# Antibody substitutions against the ribonuclease P protein

The target is the protein component of Butyrivibrio ribonuclease P, the enzyme that trims precursor tRNAs. Its site spans several strands and neighboring helices and loops, mixing basic side chains with hydrophobic ones.

Target sequence: MKSLRKSHEFKNVYNNGRSIADRYLVLYVWENKTQDSYLGISCSKKIGNSVVRHHFARLIREIVRLHEQMFNSGLNIVVVARSASKDADYHTLEDSFLKLMARAHLMQNSEQV

Starting antibody Fv: VH: EVKLLESGPGLVAPSESLSITCTISGFDLSVASISWIRQPPGKGLEWLGVIWYNGNKNFNSLFKSRLSITRDNSKSQVFLEMDSLQTDDTAMYYCAKDMEHIGFDYWGQGTSVTVSS VL: EIVMTQSPKFMSTSIGDRVNITCKATQNVDDQVTWYQQKPGQSPQALIFLVDLQNTGVPARFTGSGSGTDFTLTINNVKSEDLADYFCLQDQQPPFTFGSGTKLEIK

Co-folded model of the target and the binder:
């Protein structure tokens, strides 16, 4: 997935997208009417220092990289860290992210045959 | 820029009906949920109901028998109807963007409704 | 229906003080609590979502805490612009209910 970088790109997702959350993450998702998908990651300074925030972002990028073939196309996704994400490991965040995507009906149907 | 704007009658006679239109811009209503809230003068906030993104609705049981909430996605509008108004229905009426169990992130400026003979 | 009992109802404080406002739910609402600020003559504005997730542009001195049934909004280093009414909301289940509000006055 390509990256969202500018603040107006994040605002577009917050304003036009749907939101869903659990203990670890908030996802904002906007269907952009293209074939390309974009990922933004938001981690407040309240969550931790730059090392903690960079680690969170690296984990989210890896989760997305490993699973993006299963997502619907044309998604602008912003992943927002909640305070419980500070100490969450890869598998905890992976379970959270994939469950939220499934609950929002953003996963391709693997059983459609 | 996200914006919600309520438009209502201002003054309503007792026993008559209230009709308020919430016009939205800066987001796609067809995938959004809208809650209605009112605030009597000098008092707290009172949730009236919600129309969800899929068209389903929930109403506060105190008002359910006299409320209707509908939407027109093509006009980016949500409508609140309330029947049989009395003087204690005097309030500021708000529509708000509902993030579906995450809270309300944007509120309209509100429209004042006075129920008086 | 879930009742949100908010306290205090009224608080008079000085600039630089620390203020705590509490909401207690009659049953478990998980994390689905939002804190609102309503300045005189304005509509409510969200401060904190999901107990402790600060809304964009909200000063760091506003923090939230709690879980389940007990929730707190903390205002550190109170400033004159914090003169407002404050409300909690639960939206875990309909009917969604607000706390009765706290009027914060600055000396």
């Amino acid at each position: 997935m390509k990256s969202l970088r500018k603040s107006h790109e994040f605002k577009n997702v917050y304003n036009n997208g749907r939101s869903i959350a659990d203990r670890y993450l908030v996802l904002y998702v906007w269907e952009n009417k293209t074939q390309d998908s974009y990922l933004g990651i938001s981690c407040s300074k309240k969550i931790g220092n730059s090392v903690v925030r960079h680690h969170f972002a690296r984990l989210i990028r890896e989760i997305v990289r490993l699973h993006e073939q299963m997502f619907n196309s044309g998604l602008n996704i912003v992943v927002v860290a909640r305070s419980a994400s500070k100490d969450a490991d890869y598998h905890t965040l992976e379970d959270s992210f994939l469950k939220l995507m499934a609950r929002a009906h953003l996963m391709q149907n693997s059983e459609q045959v | 820029e996200v914006k919600l704007l309520e438009s209502g009658p201002g003054l309503v006679a007792p026993s008559e009906s209230l009709s308020i239109t919430c016009t939205i811009s800066g987001f796609d209503l067809s995938v959004a949920s809208i809650s209605w809230i009112r605030q009597p003068p000098g008092k707290g906030l009172e949730w009236l109901g919600v129309i969800w993104y899929n068209g389903n609705k929930n109403f506060n049981s105190l008002f359910k028998s006299r409320l209707s909430i509908t939407r027109d996605n093509s006009k980016s509008q949500v409508f609140l109807e309330m029947d049989s108004l009395q003087t204690d229905d005097t309030a500021m009426y708000y529509c708000a963007k509902d993030m579906e169990h995450i809270g309300f992130d944007y509120w309209g400026q509100g429209t004042s409704v006075t129920v008086s003979s | 229906e879930i009742v949100m009992t908010q306290s205090p109802k009224f608080m008079s404080t000085s600039i630089g003080d620390r203020v705590n406002i509490t909401c207690k739910a009659t049953q478990n609402v998980d994390d689905q609590v939002t804190w609102y600020q309503q300045k005189p003559g304005q509509s409510p504005q969200a401060l904190i979502f999901l107990v402790d997730l600060q809304n964009t542009g909200v000063p760091a001195r506003f923090t939230g805490s709690g879980s389940g049934t007990d929730f707190t909004l903390t205002i550190n280093n109170v400033k004159s612009e914090d003169l407002a009414d404050y409300f909690c909301l639960q939206d875990q289940q309909p009917p969604f209910t607000f706390g009765s509000g706290t009027k914060l006055e600055i000396k």

All structures and binding effects here come from computational prediction, not laboratory measurement. Binder residues are marked heavy or light and numbered sequentially along each chain. Each variant is made from the parent, the best design so far, and compared with it.

## Variant 1

Q: What's heavy Val31Asn/His101Asp likely to do to binding?

A: Likely enhance it. In CDR-H3, heavy His101 has no lasting contact, whereas aspartate lies against target Ile20 and Ala21, hydrogen-bonds to the latter's backbone and forms a salt bridge with target Arg103. Heavy position 31 trades packing on target Arg18 for glancing contacts. The aspartate looks the larger contributor, but is not tested alone. Both substitutions carry forward.

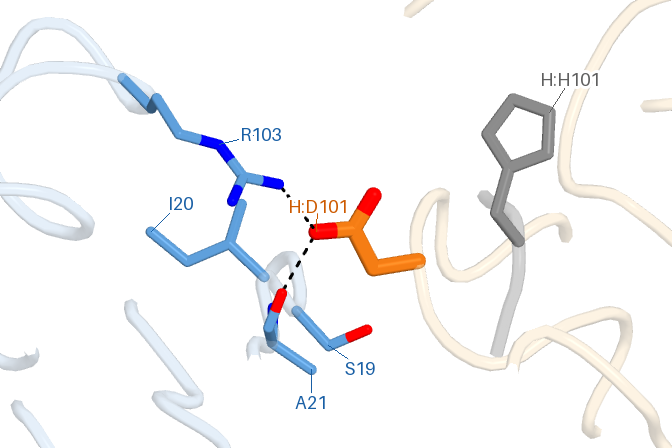
Heavy His101Asp with target Ser19, Ile20, Ala21 and Arg103; the old side chain is gray, the new orange and target residues blue. Here and below, any dashes link polar atoms that lie close in one sampled model; the description keeps to bonds found in a majority of the models.

## Variant 2

Q: Rate heavy Tyr53Trp/Asp101Ile: helps, hurts, or neutral?

A: Hurts badly in the prediction, leaving no reliable pose. Isoleucine cannot keep the salt bridge to target Arg103, and tryptophan enlarges the ring resting on target Arg18. Either could be responsible.

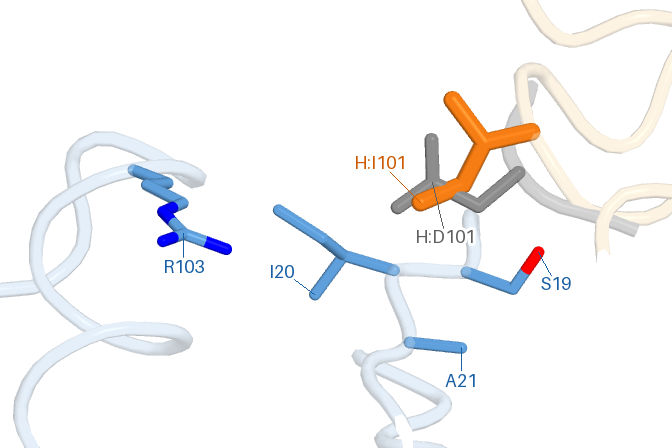
Heavy Asp101Ile with target Ser19, Ile20, Ala21 and Arg103.

## Variant 3

Q: Is heavy Asp101Asn/light Asp52Leu likely to be harmful to binding?

A: Yes, likely very harmful, and the binder's placement becomes uncertain. Asparagine keeps aspartate's shape but lacks the charge that pairs with target Arg103. Leucine removes another acid, beside target Ser83. Losing both plausibly suits this basic site poorly.

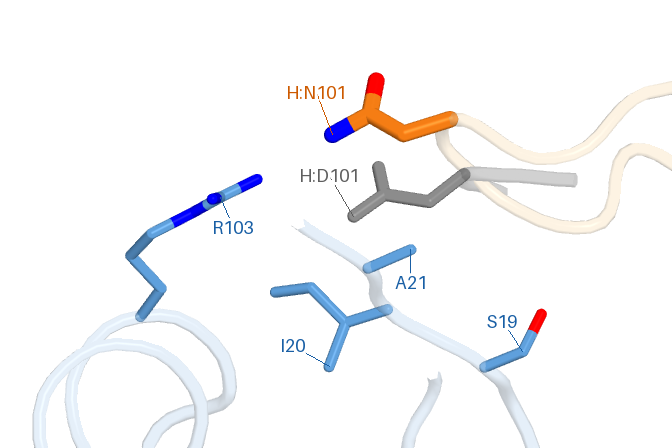
Heavy Asp101Asn with target Ser19, Ile20, Ala21 and Arg103.

## Variant 4

Q: In which direction does light Leu53Met shift predicted affinity?

A: Upward; affinity likely rises. This CDR-L2 leucine only grazes target Val26 and Val80, while methionine packs against target Val26 and Arg82, perhaps because its flexible chain reaches farther. Heavy Met99 also gains packing on target Arg18. This variant becomes the parent.

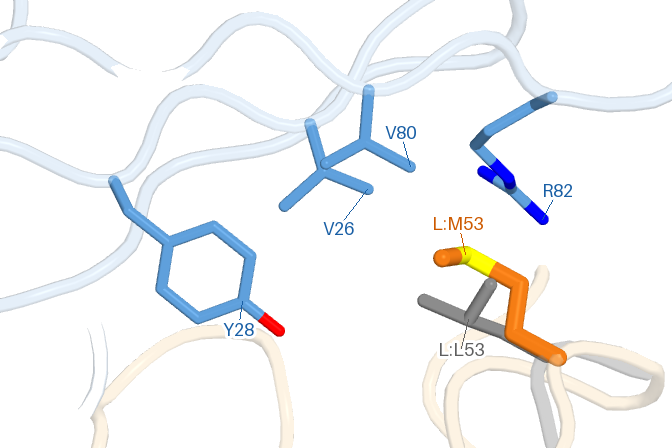
Light Leu53Met with target Val26, Tyr28, Val80 and Arg82.

## Variant 5

Q: Could you tell me whether heavy Asp28Gly/light Asp31Thr improves affinity?

A: No, predicted affinity drops steeply, and no dependable complex emerges. In the parent, heavy Asp28 forms a salt bridge with target Lys33, as light Asp31 does with target Arg82. Neither replacement is charged, which may explain the loss.

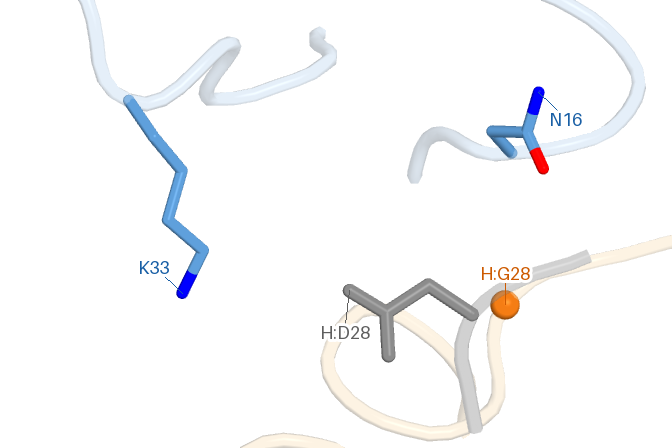
Heavy Asp28Gly with target Asn16 and Lys33.

## Variant 6

Q: Any binding benefit from heavy Asp28Asn/Tyr53Phe?

A: None. It's a major predicted liability, with no trustworthy pose. Asparagine removes the charge facing target Lys33, and phenylalanine removes the hydroxyl from the ring on target Arg18. Similar shape is apparently not enough at one or both positions.

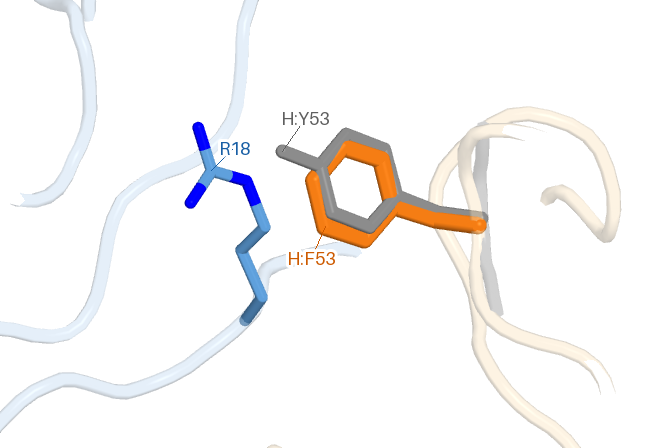
Heavy Tyr53Phe, laid onto the parent's pose, with target Arg18.

## Variant 7

Q: What's heavy Phe104Ile likely to do to binding?

A: Likely nothing much. Neither residue steadily touches the target from this CDR-H3 position. Elsewhere, heavy Asp101 gains backbone hydrogen bonding with target Ser19, while some packing on target Arg18, Ala21 and Arg82 disappears. These shifts may cancel, and the parent stays.

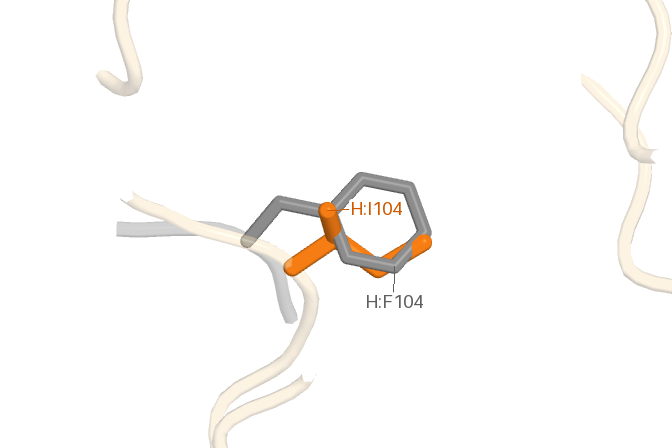
Heavy Phe104Ile, with no target residue close enough to draw.

## Variant 8

Q: Rate heavy Met99Leu: helps, hurts, or neutral?

A: Likely hurts. Methionine lies against target Arg18 and Tyr28. Leucine loses both contacts and keeps only part of the backbone bonding to target Ser19, while the light chain also sheds packing. A branched side chain seems to fit less well here.

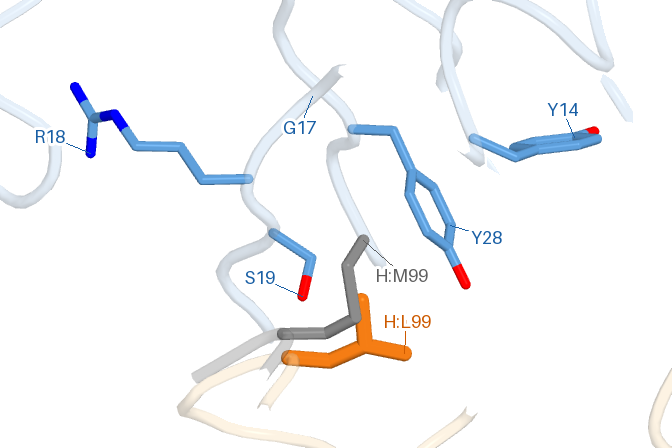
Heavy Met99Leu with target Tyr14, Gly17, Arg18, Ser19 and Tyr28.

## Variant 9

Q: Is heavy Gly26Ser/Asn31Glu likely to be harmful to binding?

A: Yes, likely severely so; the binder cannot be placed with confidence. Both CDR-H1 residues skim target Asn16 in the parent, and heavy Asn31 also borders target Trp30 and Glu31. The longer glutamate may fit poorly there, or losing glycine may strain the loop.

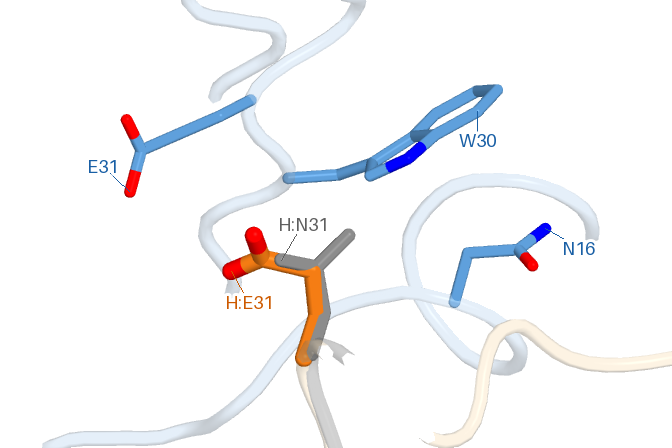
Heavy Asn31Glu, laid onto the parent's pose, with target Asn16, Trp30 and Glu31.

## Variant 10

Q: In which direction does heavy Asn31Lys/Tyr53Val shift affinity?

A: Downward; affinity likely drops sharply, and the pose is unresolved. Valine removes the ring that meets target Arg18, while lysine may be too long beside target Trp30 and Glu31. Their effects cannot be separated.

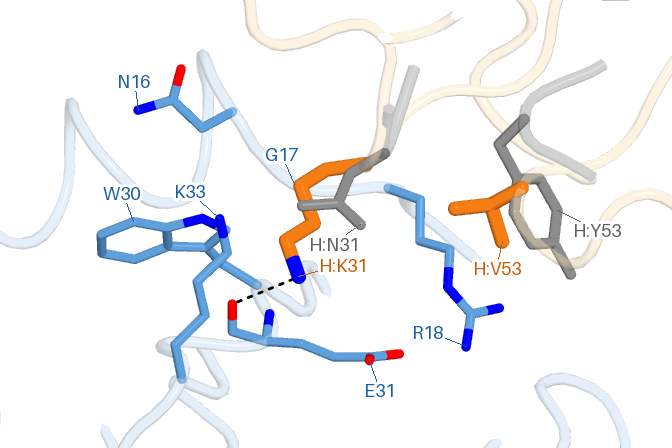
Heavy Asn31Lys/Tyr53Val with target Asn16, Arg18, Trp30, Glu31 and neighbors.

## Variant 11

Q: Could you tell me whether heavy Asp105Tyr/light Leu50Phe improves affinity?

A: No, modelled affinity drops. Phenylalanine keeps leucine's contacts with target Ala21 and Arg82 and adds target Asp22, and heavy Lys97 gains a hydrogen bond. However, heavy position 105 loses its faint touch on target Tyr14, and heavy Met99 stops packing on target Arg18. These mixed changes do not clearly explain the drop.

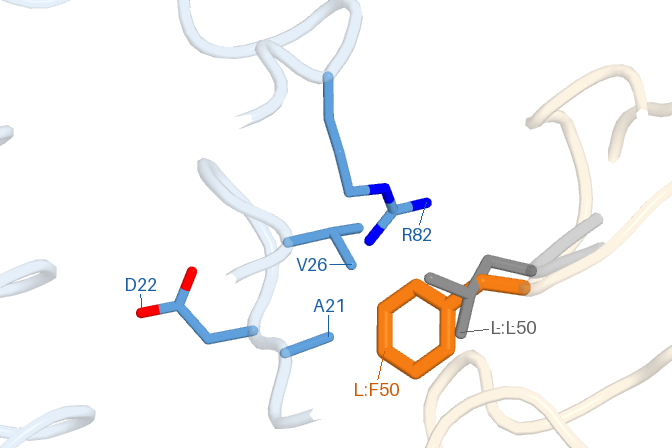
Light Leu50Phe with target Ala21, Asp22, Val26 and Arg82.

## Variant 12

Q: Any binding benefit from heavy Tyr106Glu/light Asp52Leu?

A: None. It's a large computed liability, without a credible pose. Heavy Tyr106 hydrogen-bonds to target Asn15, which glutamate may not reach. Light Asp52 bonds through its backbone to target Lys46, and leucine removes the negative charge near that lysine. Either change could matter.

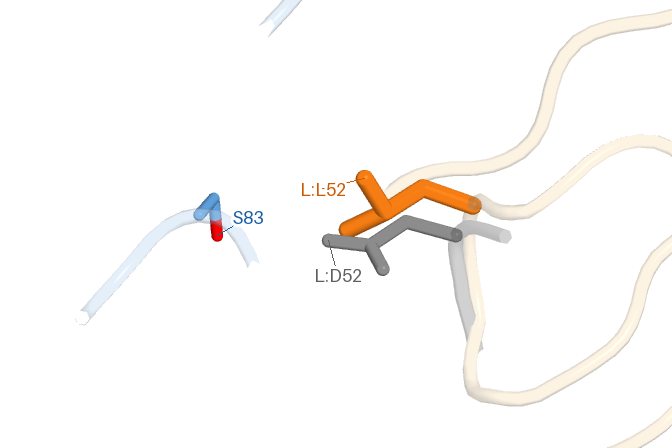
Light Asp52Leu with target Ser83.

## Variant 13

Q: What's heavy Met99Lys likely to do to binding?

A: Likely diminish it greatly, with no convincing arrangement of the complex. Lysine is unbranched like methionine, but would bring positive charge against target Arg18 and Tyr28. Together with the leucine result, this suggests a need for both flexibility and hydrophobicity.

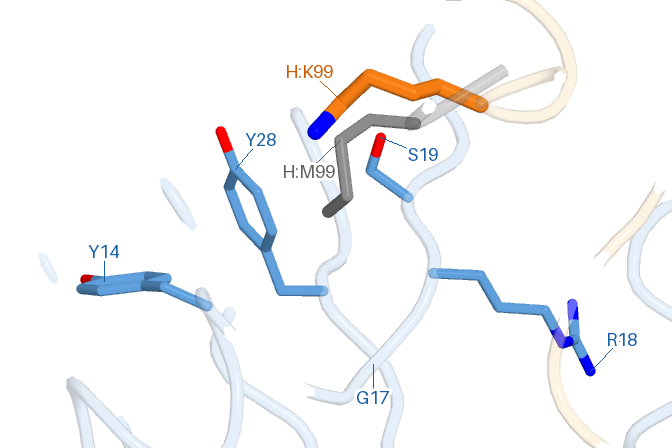
Heavy Met99Lys with target Tyr14, Gly17, Arg18, Ser19 and Tyr28.

## Variant 14

Q: Rate heavy Asn31His: helps, hurts, or neutral?

A: Hurts greatly, by prediction, and the pose becomes unreliable. Asparagine only brushes target Asn16, Trp30 and Glu31, so its contacts hardly explain so large an effect. There may be too little room for a ring.

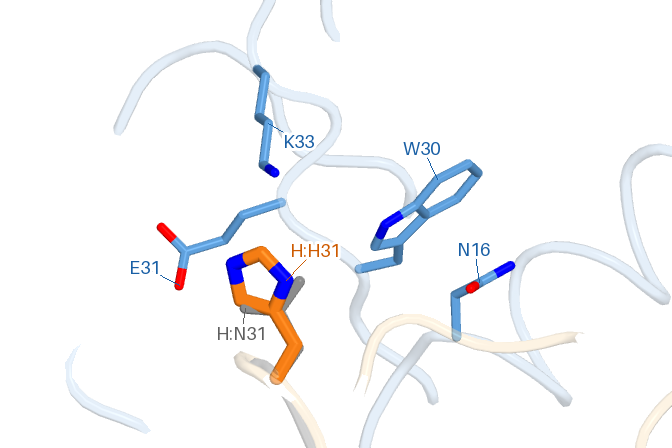
Heavy Asn31His, laid onto the parent's pose, with target Asn16, Trp30, Glu31 and Lys33.

## Variant 15

Q: Is light Asp52Lys likely to be harmful to binding?

A: Yes, likely very harmful, leaving the binding geometry uncertain. The parent's hydrogen bond to target Lys46 uses the binder's backbone, so it could in principle survive. Reversing the charge near that lysine is a more plausible cause.

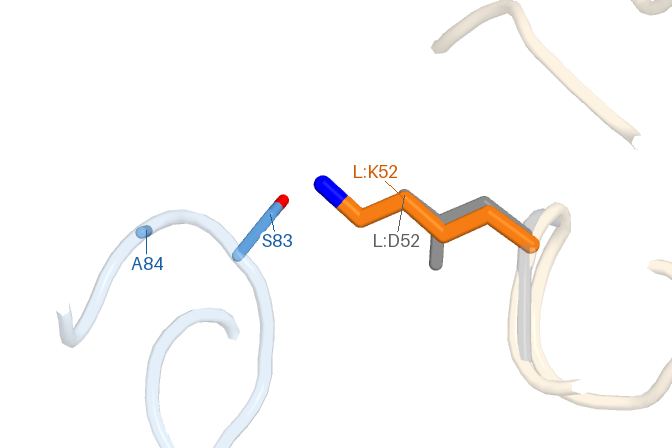
Light Asp52Lys, laid onto the parent's pose, with target Ser83 and Ala84.

## Variant 16

Q: In which direction does heavy Ile102Met/Asp105Asn shift affinity?

A: Upward; affinity likely rises. Methionine keeps isoleucine's packing on target Ser19 and Tyr28, and asparagine, like aspartate, just grazes target Tyr14. The gains lie elsewhere: heavy Asn31 settles against target Trp30 and hydrogen-bonds to the backbone of target Glu31, while heavy Lys97 bonds to that of target Gly17. The loops may seat better, though neither substitution can take sole credit. Both carry forward.

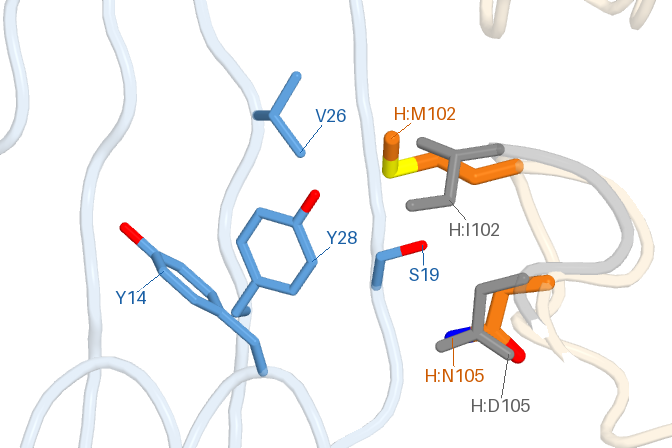
Heavy Ile102Met/Asp105Asn with target Tyr14, Ser19, Val26 and Tyr28.

## Variant 17

Q: Could you tell me whether heavy Asn31Leu improves affinity?

A: No, expected affinity drops. Leucine still touches target Glu31, but loses the hydrogen bond to its backbone and the packing on target Trp30. Since the sizes are similar, asparagine's polar amide probably matters.

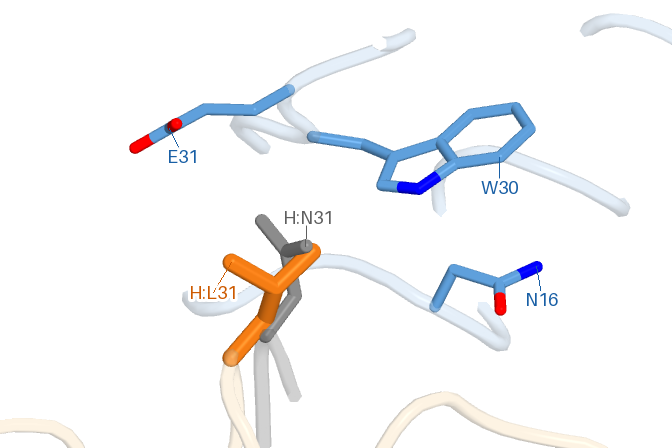
Heavy Asn31Leu with target Asn16, Trp30 and Glu31.

## What this target wants

Variant 16 is the best overall, combining heavy Val31Asn/His101Asp/Ile102Met/Asp105Asn with light Leu53Met. It is predicted to bind far better than the starting design, with moderate confidence in its interface.

Final design: VH: EVKLLESGPGLVAPSESLSITCTISGFDLSNASISWIRQPPGKGLEWLGVIWYNGNKNFNSLFKSRLSITRDNSKSQVFLEMDSLQTDDTAMYYCAKDMEDMGFNYWGQGTSVTVSS VL: EIVMTQSPKFMSTSIGDRVNITCKATQNVDDQVTWYQQKPGQSPQALIFLVDMQNTGVPARFTGSGSGTDFTLTINNVKSEDLADYFCLQDQQPPFTFGSGTKLEIK

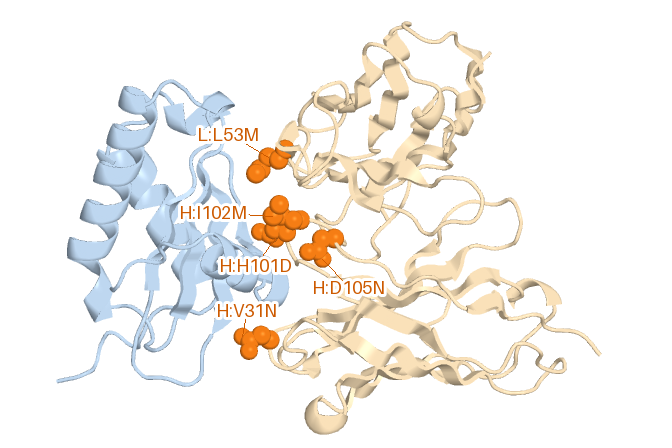
The final complex, with the target pale blue, the binder pale orange and side chains that differ from the start as orange spheres.

The predictions favor a CDR-H3 lying along the target strand from Arg18 to Ala21. Heavy Met99 and Asp101 bond to that strand's backbone, heavy Met99 and Met102 lay flexible hydrophobic chains on target Tyr28, and heavy Glu100 and Asp101 pair with target Arg18 and Arg103, respectively.

Around this core, they favor a compact amide at heavy 31, methionine at light 53 and aspartate at light 52. The acids at heavy 28 and light 31 and the tyrosines at heavy 53 and 106 also look worth keeping, although they are changed only in pairs. The predictions argue against removing or reversing negative charges that face the target's basic residues, adding branching or charge at heavy 99, and placing larger or nonpolar side chains at heavy 31.